Side-chain changes in a minibinder against the Pho radA intein

A phenylalanine on a strand of the Pho radA intein from Pyrococcus horikoshii marks the site addressed here, a nonpolar patch bordered by loops and charged side chains. The starting design was a helical minibinder of 68 residues. All structures and outcomes below are a structural model's predictions, plausible but never measured.

Target sequence: AFARDTEVYYENDTVPHMESIEEMYSKYASMNGELPFDNGYAVPLDNVFVYTLDIASGEIKKTRASYIYREKVEKLIEIKLSSGYSLKVTPSHPVLLFRDGLQWVPAAEVKPGDVVVGVREEVLRRRIISKGELEFHEVSSVRIIDYNNWVYDLVIPETHNFIAPNGLVLHNAQ

Starting binder sequence: RLTVRKVVRYMKRRFPDLGRKFEKLLSQDPTDEDLDNFHEAALKSDYSEDALAYLNASVSFVKEERRR

In silico complex, binder last:
Amino acid sequence: AFARDTEVYYENDTVPHMESIEEMYSKYASMNGELPFDNGYAVPLDNVFVYTLDIASGEIKKTRASYIYREKVEKLIEIKLSSGYSLKVTPSHPVLLFRDGLQWVPAAEVKPGDVVVGVREEVLRRRIISKGELEFHEVSSVRIIDYNNWVYDLVIPETHNFIAPNGLVLHNAQ
Amino acid sequence: RLTVRKVVRYMKRRFPDLGRKFEKLLSQDPTDEDLDNFHEAALKSDYSEDALAYLNASVSFVKEERRR
């Protein structure tokens, strides 16, 4: 699950939106209501789509997001990348690494010098189904941060990943 | 530190047939188009999704390393 300030890009009935995942949650919770789920709350989504990567083919396409979820946690892992981007996620959250193989690795196990996988940002801005090049971000630092707040996740039933505005390939932790 | 040599070594160990073909391609001083065509041809073959995902990342990595 992601820190509340994590930016997301999605389309609702072809209309693009880019905002924090907390803002997205609040918007859809206001419209559709939230239900207790697992250790938190979930909000059903209707006609909400995200960009996703087929890692084998390199194809970028749209896929349905079915729910947005939140729960409270005390601590996060902050992963800073050489590109200047950062990712703040729960310790068990999978991160796509290119090391000895191509692996989804829990954030708690990520180390400086690891290589995080994303797609080239300009491909995402085209808003088309296309074959995108991967790009690689070296991890510069990893630390545990005190958070004591809501974390959020998208449920992507078909592909279990979505692409952030900065091109990072993000896991659906469910 | 990740290098093209390490990427090829892993491919040969884990996906021996694909890894040997990829190593041969790299020895021929391929263009970016040659790398993309190799990946496209592999997609039409019987390689596993894991092999194809690793190949995609490896092709992208080689292209990026050439730009440095």
């Amino acid at each position: 699950a992601f820190a509340r300030d994590t930016e997301v890009y999605y389309e609702n009935d072809t209309v693009p939106h880019m905002e924090s995942i907390e803002e997205m949650y609040s918007k859809y919770a206001s419209m559709n209501g939230e239900l207790p789920f697992d250790n938190g709350y979930a909000v059903p989504l209707d006609n909400v789509f995200v960009y996703t990567l087929d890692i084998a083919s390199g194809e970028i396409k749209k896929t349905r997001a079915s729910y947005i979820y939140r729960e409270k946690v005390e601590k996060l892992i902050e992963i800073k990348l050489s590109s200047g981007y950062s990712l703040k996620v729960t310790p068990s959250h999978p991160v796509l690494l290119f090391r000895d193989g191509l692996q989804w690795v829990p954030a708690a196990e990520v180390k400086p010098g690891d290589v995080v996988v994303g797609v080239r940002e300009e491909v995402l801005r085209r808003r088309i189904i296309s074959k995108g090049e991967l790009e690689f971000h070296e991890v510069s630092s990893v630390r545990i941060i005190d958070y004591n707040n809501w974390v959020y996740d998208l449920v992507i039933p078909e592909t279990h990943n979505f692409i952030a505005p900065n091109g990072l390939v993000l896991h659906n932790a469910q | 530190r990740l290098t093209v040599r390490k990427v090829v070594r892993y491919m040969k160990r884990r996906f021996p047939d694909l890894g040997r073909k990829f190593e041969k391609l790299l020895s021929q001083d391929p263009t970016d188009e040659d790398l993309d065509n190799f990946h496209e041809a592999a997609l039409k073959s019987d390689y596993s999704e894991d092999a194809l995902a690793y190949l995609n990342a490896s092709v992208s990595f080689v292209k990026e390393e050439r730009r440095r």

That phenylalanine, the target's F98, was surrounded by binder residues L2, V7, Y54, A57 and F61. The binder's fourth helix also met target residues I55, A56, L102, L134 and F136, while its first and third helices reached neighboring loops. Each variant was built on and compared with the best design so far, called the parent sequence. Mutations always refer to the binder.

Variant 1. E40G+A57M+S58T underperformed the starting design in silico. On the fourth helix, methionine kept the alanine's contacts with target F98 and L102 and reached V117 and L134, while position 58 still only grazed F98. However, glycine removed the third helix's salt bridge to target K131, and binder S60 lost its hydrogen bond to the target's L134 backbone. These losses may have outweighed the added packing.

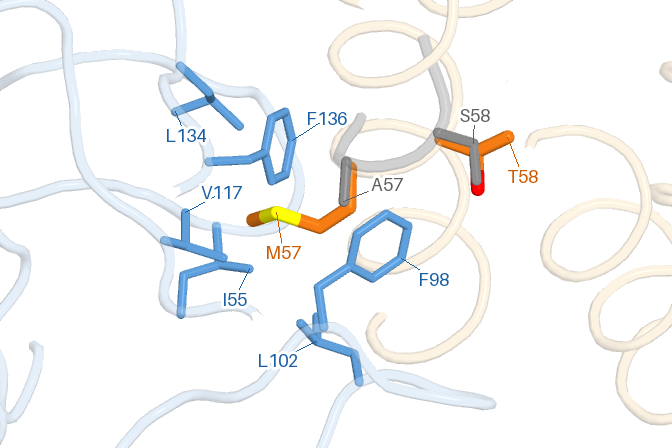
A57M and S58T, with old side chains in gray, new ones in orange, and target residues including F98, L102, V117 and L134 in blue. The close-ups each come from a single predicted structure, whose polar contacts are dashed; some don't hold up in repeat predictions, and the text doesn't count them.

Variant 2. L52D+A53D+E64Y also underperformed. Binder D52 traded packing against target A56 for a salt bridge with K131, and D53 lay against A56 instead of I55. Tyrosine stayed against target F136 but lacked the glutamate's hydrogen bond to its backbone. Binder H39 lost its contacts with target A56 and S57, suggesting that adjacent carboxylates suited this uncharged stretch of loop poorly.

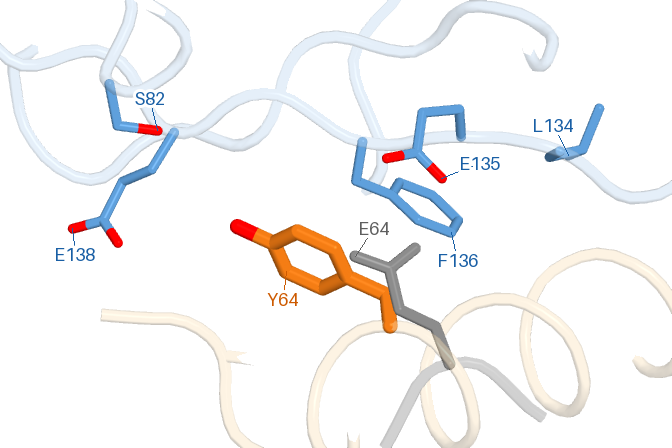
E64Y with target residues L134, E135, F136 and E138.

Variant 3. With Y54S+A57M+E64R, the design fell far below the parent sequence. The model could not place this binder reliably, so only the old contacts offer clues. Serine removed a ring that had rested on target F98 and G101, and arginine replaced the glutamate bonded to the target's F136 backbone. Either loss could have contributed.

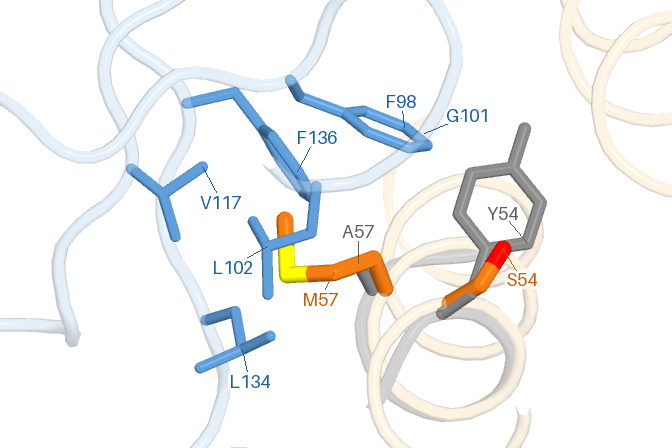
A57M and Y54S with target residues F98, G101, L102 and L134.

Variant 4. L2M+A57P underperformed by a wide margin. In the binder's N-terminal loop, methionine kept target F98 but exchanged V115 for R99. Proline still touched target F98 and L102, but it cannot donate the backbone hydrogen bond a helix needs. It may have distorted the fourth helix, which would fit the shifts elsewhere, including binder H39 parting from target A56 and S57.

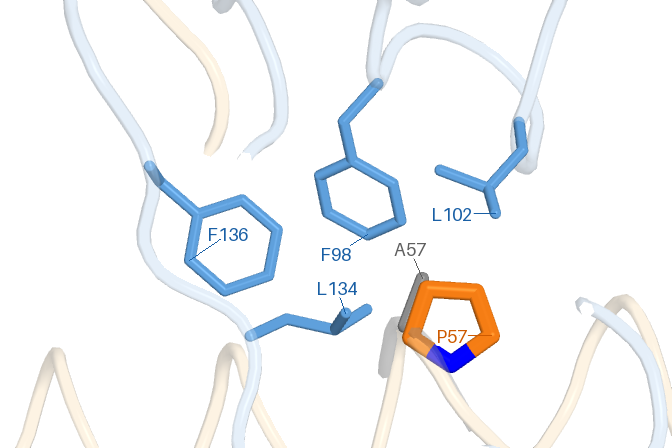
A57P with target residues F98, L102, L134 and F136.

Variant 5. L52Q+Y54R fared far worse in silico than the parent sequence, and no dependable binding arrangement emerged. The leucine had covered target A56, and the tyrosine F98 and G101. Flexible, strongly polar side chains are costly to remove from water, so they were probably poor substitutes on these nonpolar surfaces.

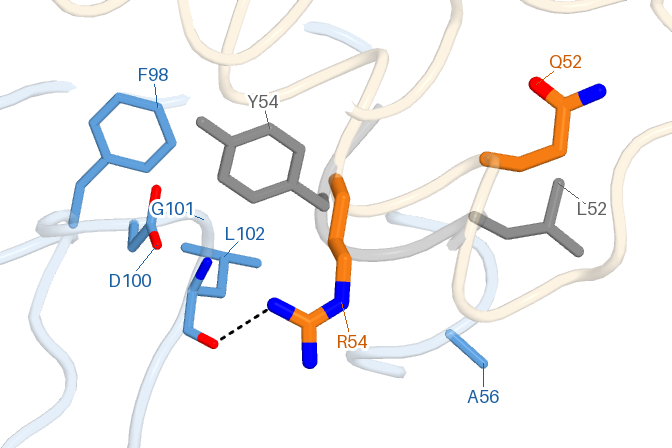
Y54R and L52Q with target residues A56, F98, D100 and G101.

Variant 6. The combination R13T+E40F+F61L underperformed. Binder position 13 had no lasting target contact before or after. Phenylalanine at 40 gave up the salt bridge to target K131, although binder D36 formed one instead. Leucine at 61 touched target F136 but no longer F98, and binder E64 lost hold of F136. The larger ring was perhaps better at spanning both target phenylalanines.

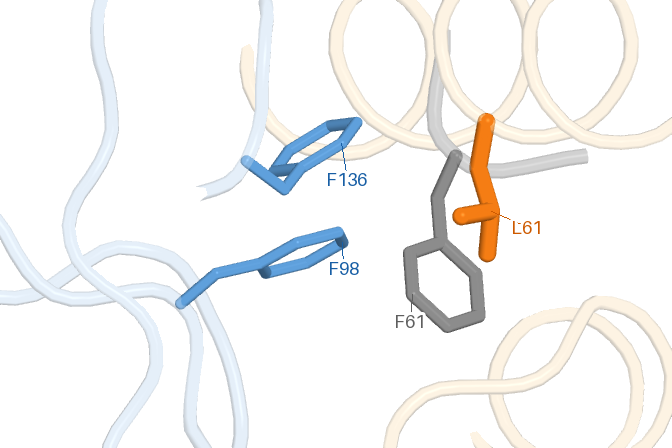
F61L with target residues F98 and F136.

Variant 7. Y10L+A53W+E64N underperformed heavily. Tryptophan extended the alanine's contact with target I55 to A56, L102 and W104, while leucine on the first helix largely gave up the tyrosine's packing on target D100 and G101. Asparagine bonded to the target backbone at L134 instead of F136. These contacts do not readily explain so large a drop.

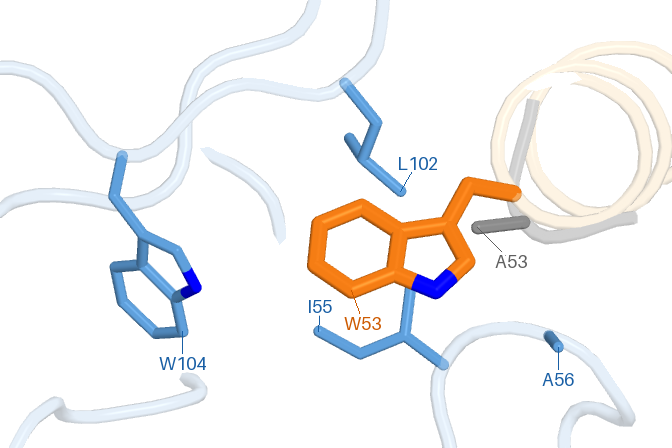
A53W with target residues I55, A56, L102 and W104.

Variant 8. A53L+A57E+K63R trailed the parent sequence by a long way, and its placement on the target was uncertain. Binder A57 had faced target F98 and L102, where a glutamate would probably bury an unpaired charge. Leucine added bulk beside target I55, whereas arginine preserved the positive charge that had paired with target E133.

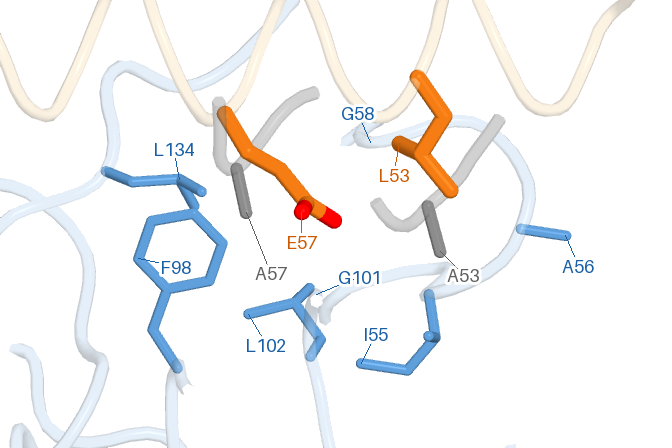
A57E and A53L with target residues I55, A56, F98 and L102.

Variant 9. D36N+E64S outperformed the starting design in silico and became the parent sequence. Binder position 36, on the third helix, made no persistent target contact in either form. Serine stayed against target F136 without the glutamate's backbone hydrogen bond, and binder H39 lost its bond to target K131. The contacts leave the gain unexplained, though shedding negative charge near an acidic target surface may have helped.

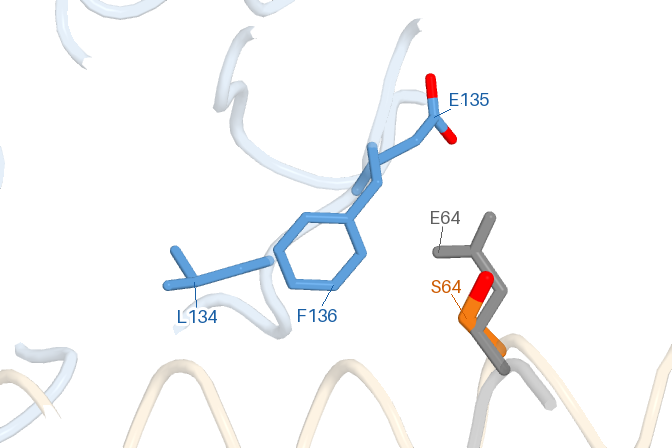
E64S with target residues L134, E135 and F136.

Variant 10. R1K+L2E+S58W greatly underperformed the new parent sequence and yielded no trustworthy complex. Binder R1 had made no stable target contact, but L2 had nestled against target F98 and V115, an unpromising place for a charge. Tryptophan may also have been too large where the serine had only brushed F98.

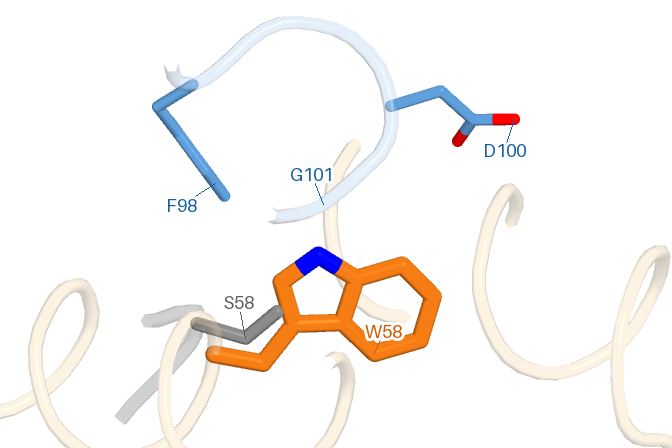
S58W with target residues F98, D100 and G101.

Variant 11. For E40D+A53L+R67N, the result was again far below the parent sequence. The model settled on no clear docking position. Aspartate shortened the side chain that had reached target K131, and asparagine removed the charge paired with target E133, though also a repulsion from target R120. Leucine may have crowded target I55, but the effects cannot be separated.

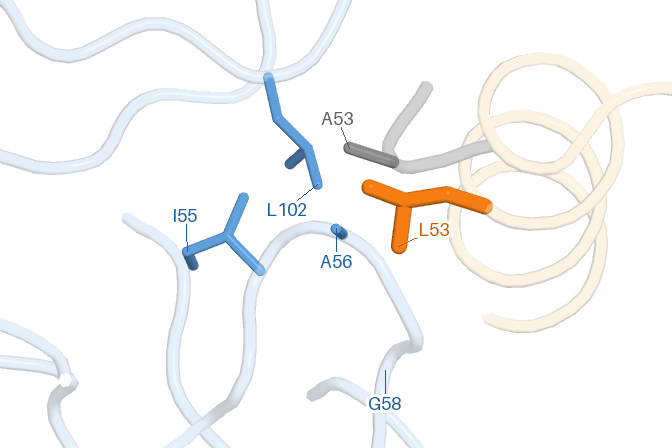
A53L with target residues I55, A56, G58 and L102.

Variant 12. Y10R+A53S+N56Y outperformed the parent sequence and was carried forward. Tyrosine at 56 spread over target L53, I55, G58 and L134 and hydrogen-bonded to the G132 backbone. The asparagine's bond to the target's I55 backbone passed to the new serine. On the first helix, arginine traded the old ring's packing for a bond to the target's R99 backbone, while binder R13, R14 and Y54 gained polar contacts with target D100. Together, these gains apparently outweighed losses such as binder Y54 leaving target F98.

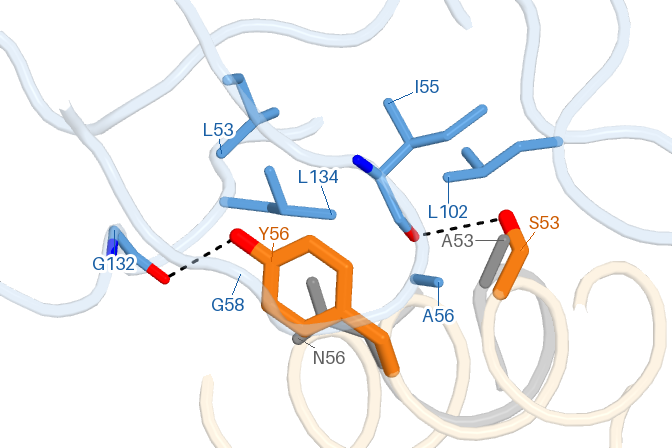
N56Y and A53S with target residues L53, I55, G58, G132 and L134.

Variant 13. Y54M+Y56N underperformed in silico. Restoring asparagine gave up the tyrosine's broad packing and its bond to target G132, and the bond to the target's I55 backbone returned from binder S53 to N56. Methionine kept target G101 but lost D100. The result is consistent with a useful ring at 56, although position 54 changed too.

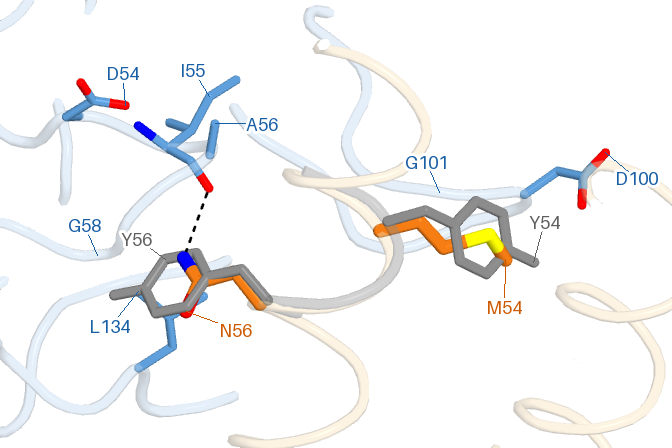
Y56N and Y54M with target residues I55, G58, D100, G101 and L134.

Variant 14. A57G+F61H roughly matched the parent sequence and was not kept. Glycine only skimmed target F98 and L102, where alanine had packed, while histidine retained the phenylalanine's contacts with target F98 and F136. Since leucine at 61 had lost F98, a flat ring may matter more there than hydrophobicity alone.

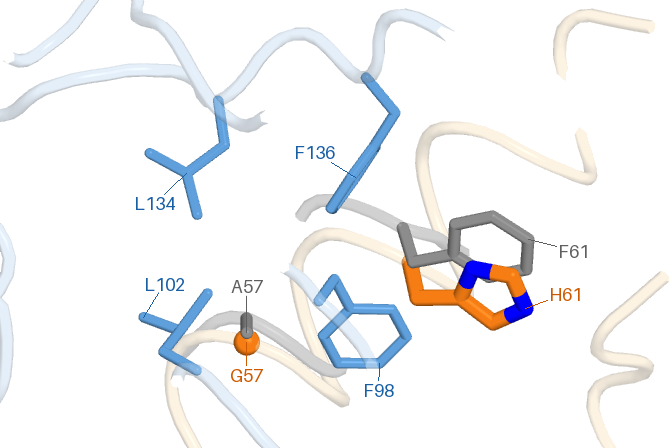
A57G and F61H with target residues F98, L102, L134 and F136.

Variant 15. L52V+Y54F+S60Y outperformed the parent sequence and replaced it. Valine preserved the contact with target A56. Phenylalanine at 54 gave up the hydrogen bond to target D100 but regained F98 while still lying against D100 and G101. Tyrosine at 60 covered target E133 as well as L134 and F136. Binder R67 lost both its salt bridge to target E133 and its closeness to the like-charged R120. Fuller aromatic coverage of the patch plausibly explains the gain.

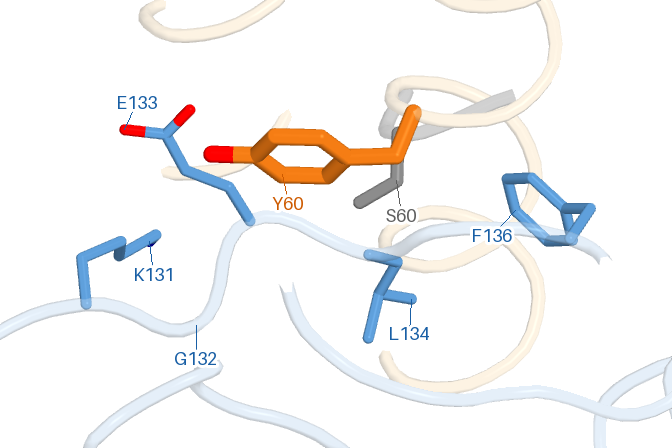
S60Y with target residues E133, L134 and F136.

Variant 16. L2I+L43R underperformed sharply. Isoleucine, which branches closer to the backbone than leucine, kept target F98 but lost V115, and binder F54 also slipped off F98. Arginine on the third helix still touched target S57 but brought a charge to a formerly nonpolar contact. Either mutation could have been responsible, and a new salt bridge from binder R10 to target D100 did not compensate.

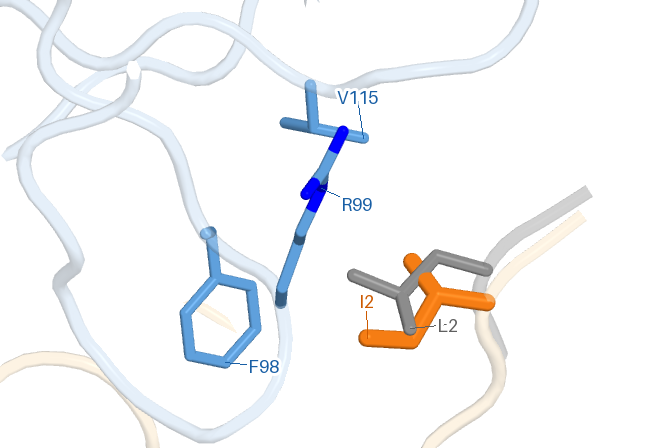
L2I with target residues F98, R99 and V115.

Variant 17. R14Y+L43R+F54N came out far behind the parent sequence, with no credible placement on the target. Binder R14 had bonded to the target's D100 backbone, L43 had rested on target S57, and F54 had covered target F98, D100 and G101. Losing that ring probably hurt, as other nonaromatic residues at 54 suggested, but L43R had also appeared in a much poorer variant.

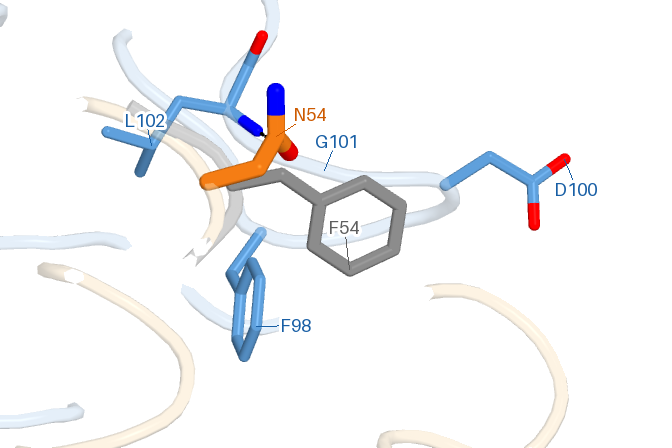
F54N with target residues F98, D100, G101 and L102.

The best design overall was variant 15, which carried Y10R+D36N+L52V+A53S+Y54F+N56Y+S60Y+E64S. It far outperformed the starting design in silico, and its interface was predicted with confidence.

Final binder sequence: RLTVRKVVRRMKRRFPDLGRKFEKLLSQDPTDEDLNNFHEAALKSDYSEDAVSFLYASVYFVKSERRR

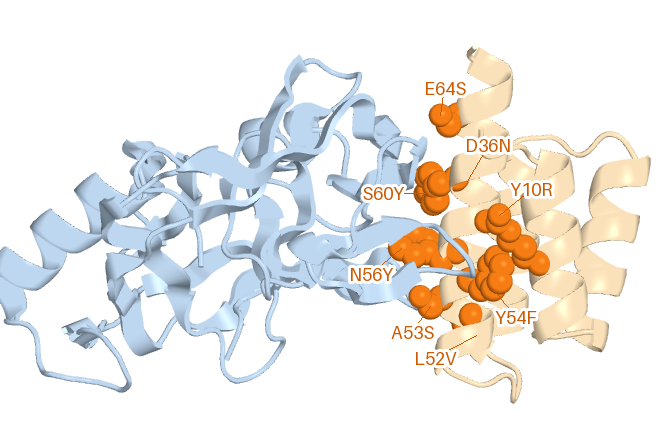
The whole final complex, with the target in pale blue, the binder in pale orange, and side chains that differ from the start as orange spheres.

Against this target, the predictions favor an aromatic face on the binder's fourth helix. F54 and F61 meet target F98, Y60 covers target L134 and F136, and Y56 joins the target's I55 loop to L134 and the G132 backbone. Among these rings they favor small side chains: A57 against target F98 and L102, S53 bonded to the target's I55 backbone, and S64 beside target F136.

Around this core, the favored binder has nonpolar L2 and V7 on target F98, L43 on target S57 and V52 on target A56. Polar groups line the rim, where binder R10, R14 and H39 bond to the target backbone at R99, D100 and A56, respectively, and binder E40 pairs with target K131.

The predictions disfavor losing the ring at binder position 54, placing large side chains at 53 or proline at 57, and introducing charge at 2, 43, 52, 53 or 57. Because every variant combined mutations, these preferences are inferences about predicted binding, not isolated effects of single residues.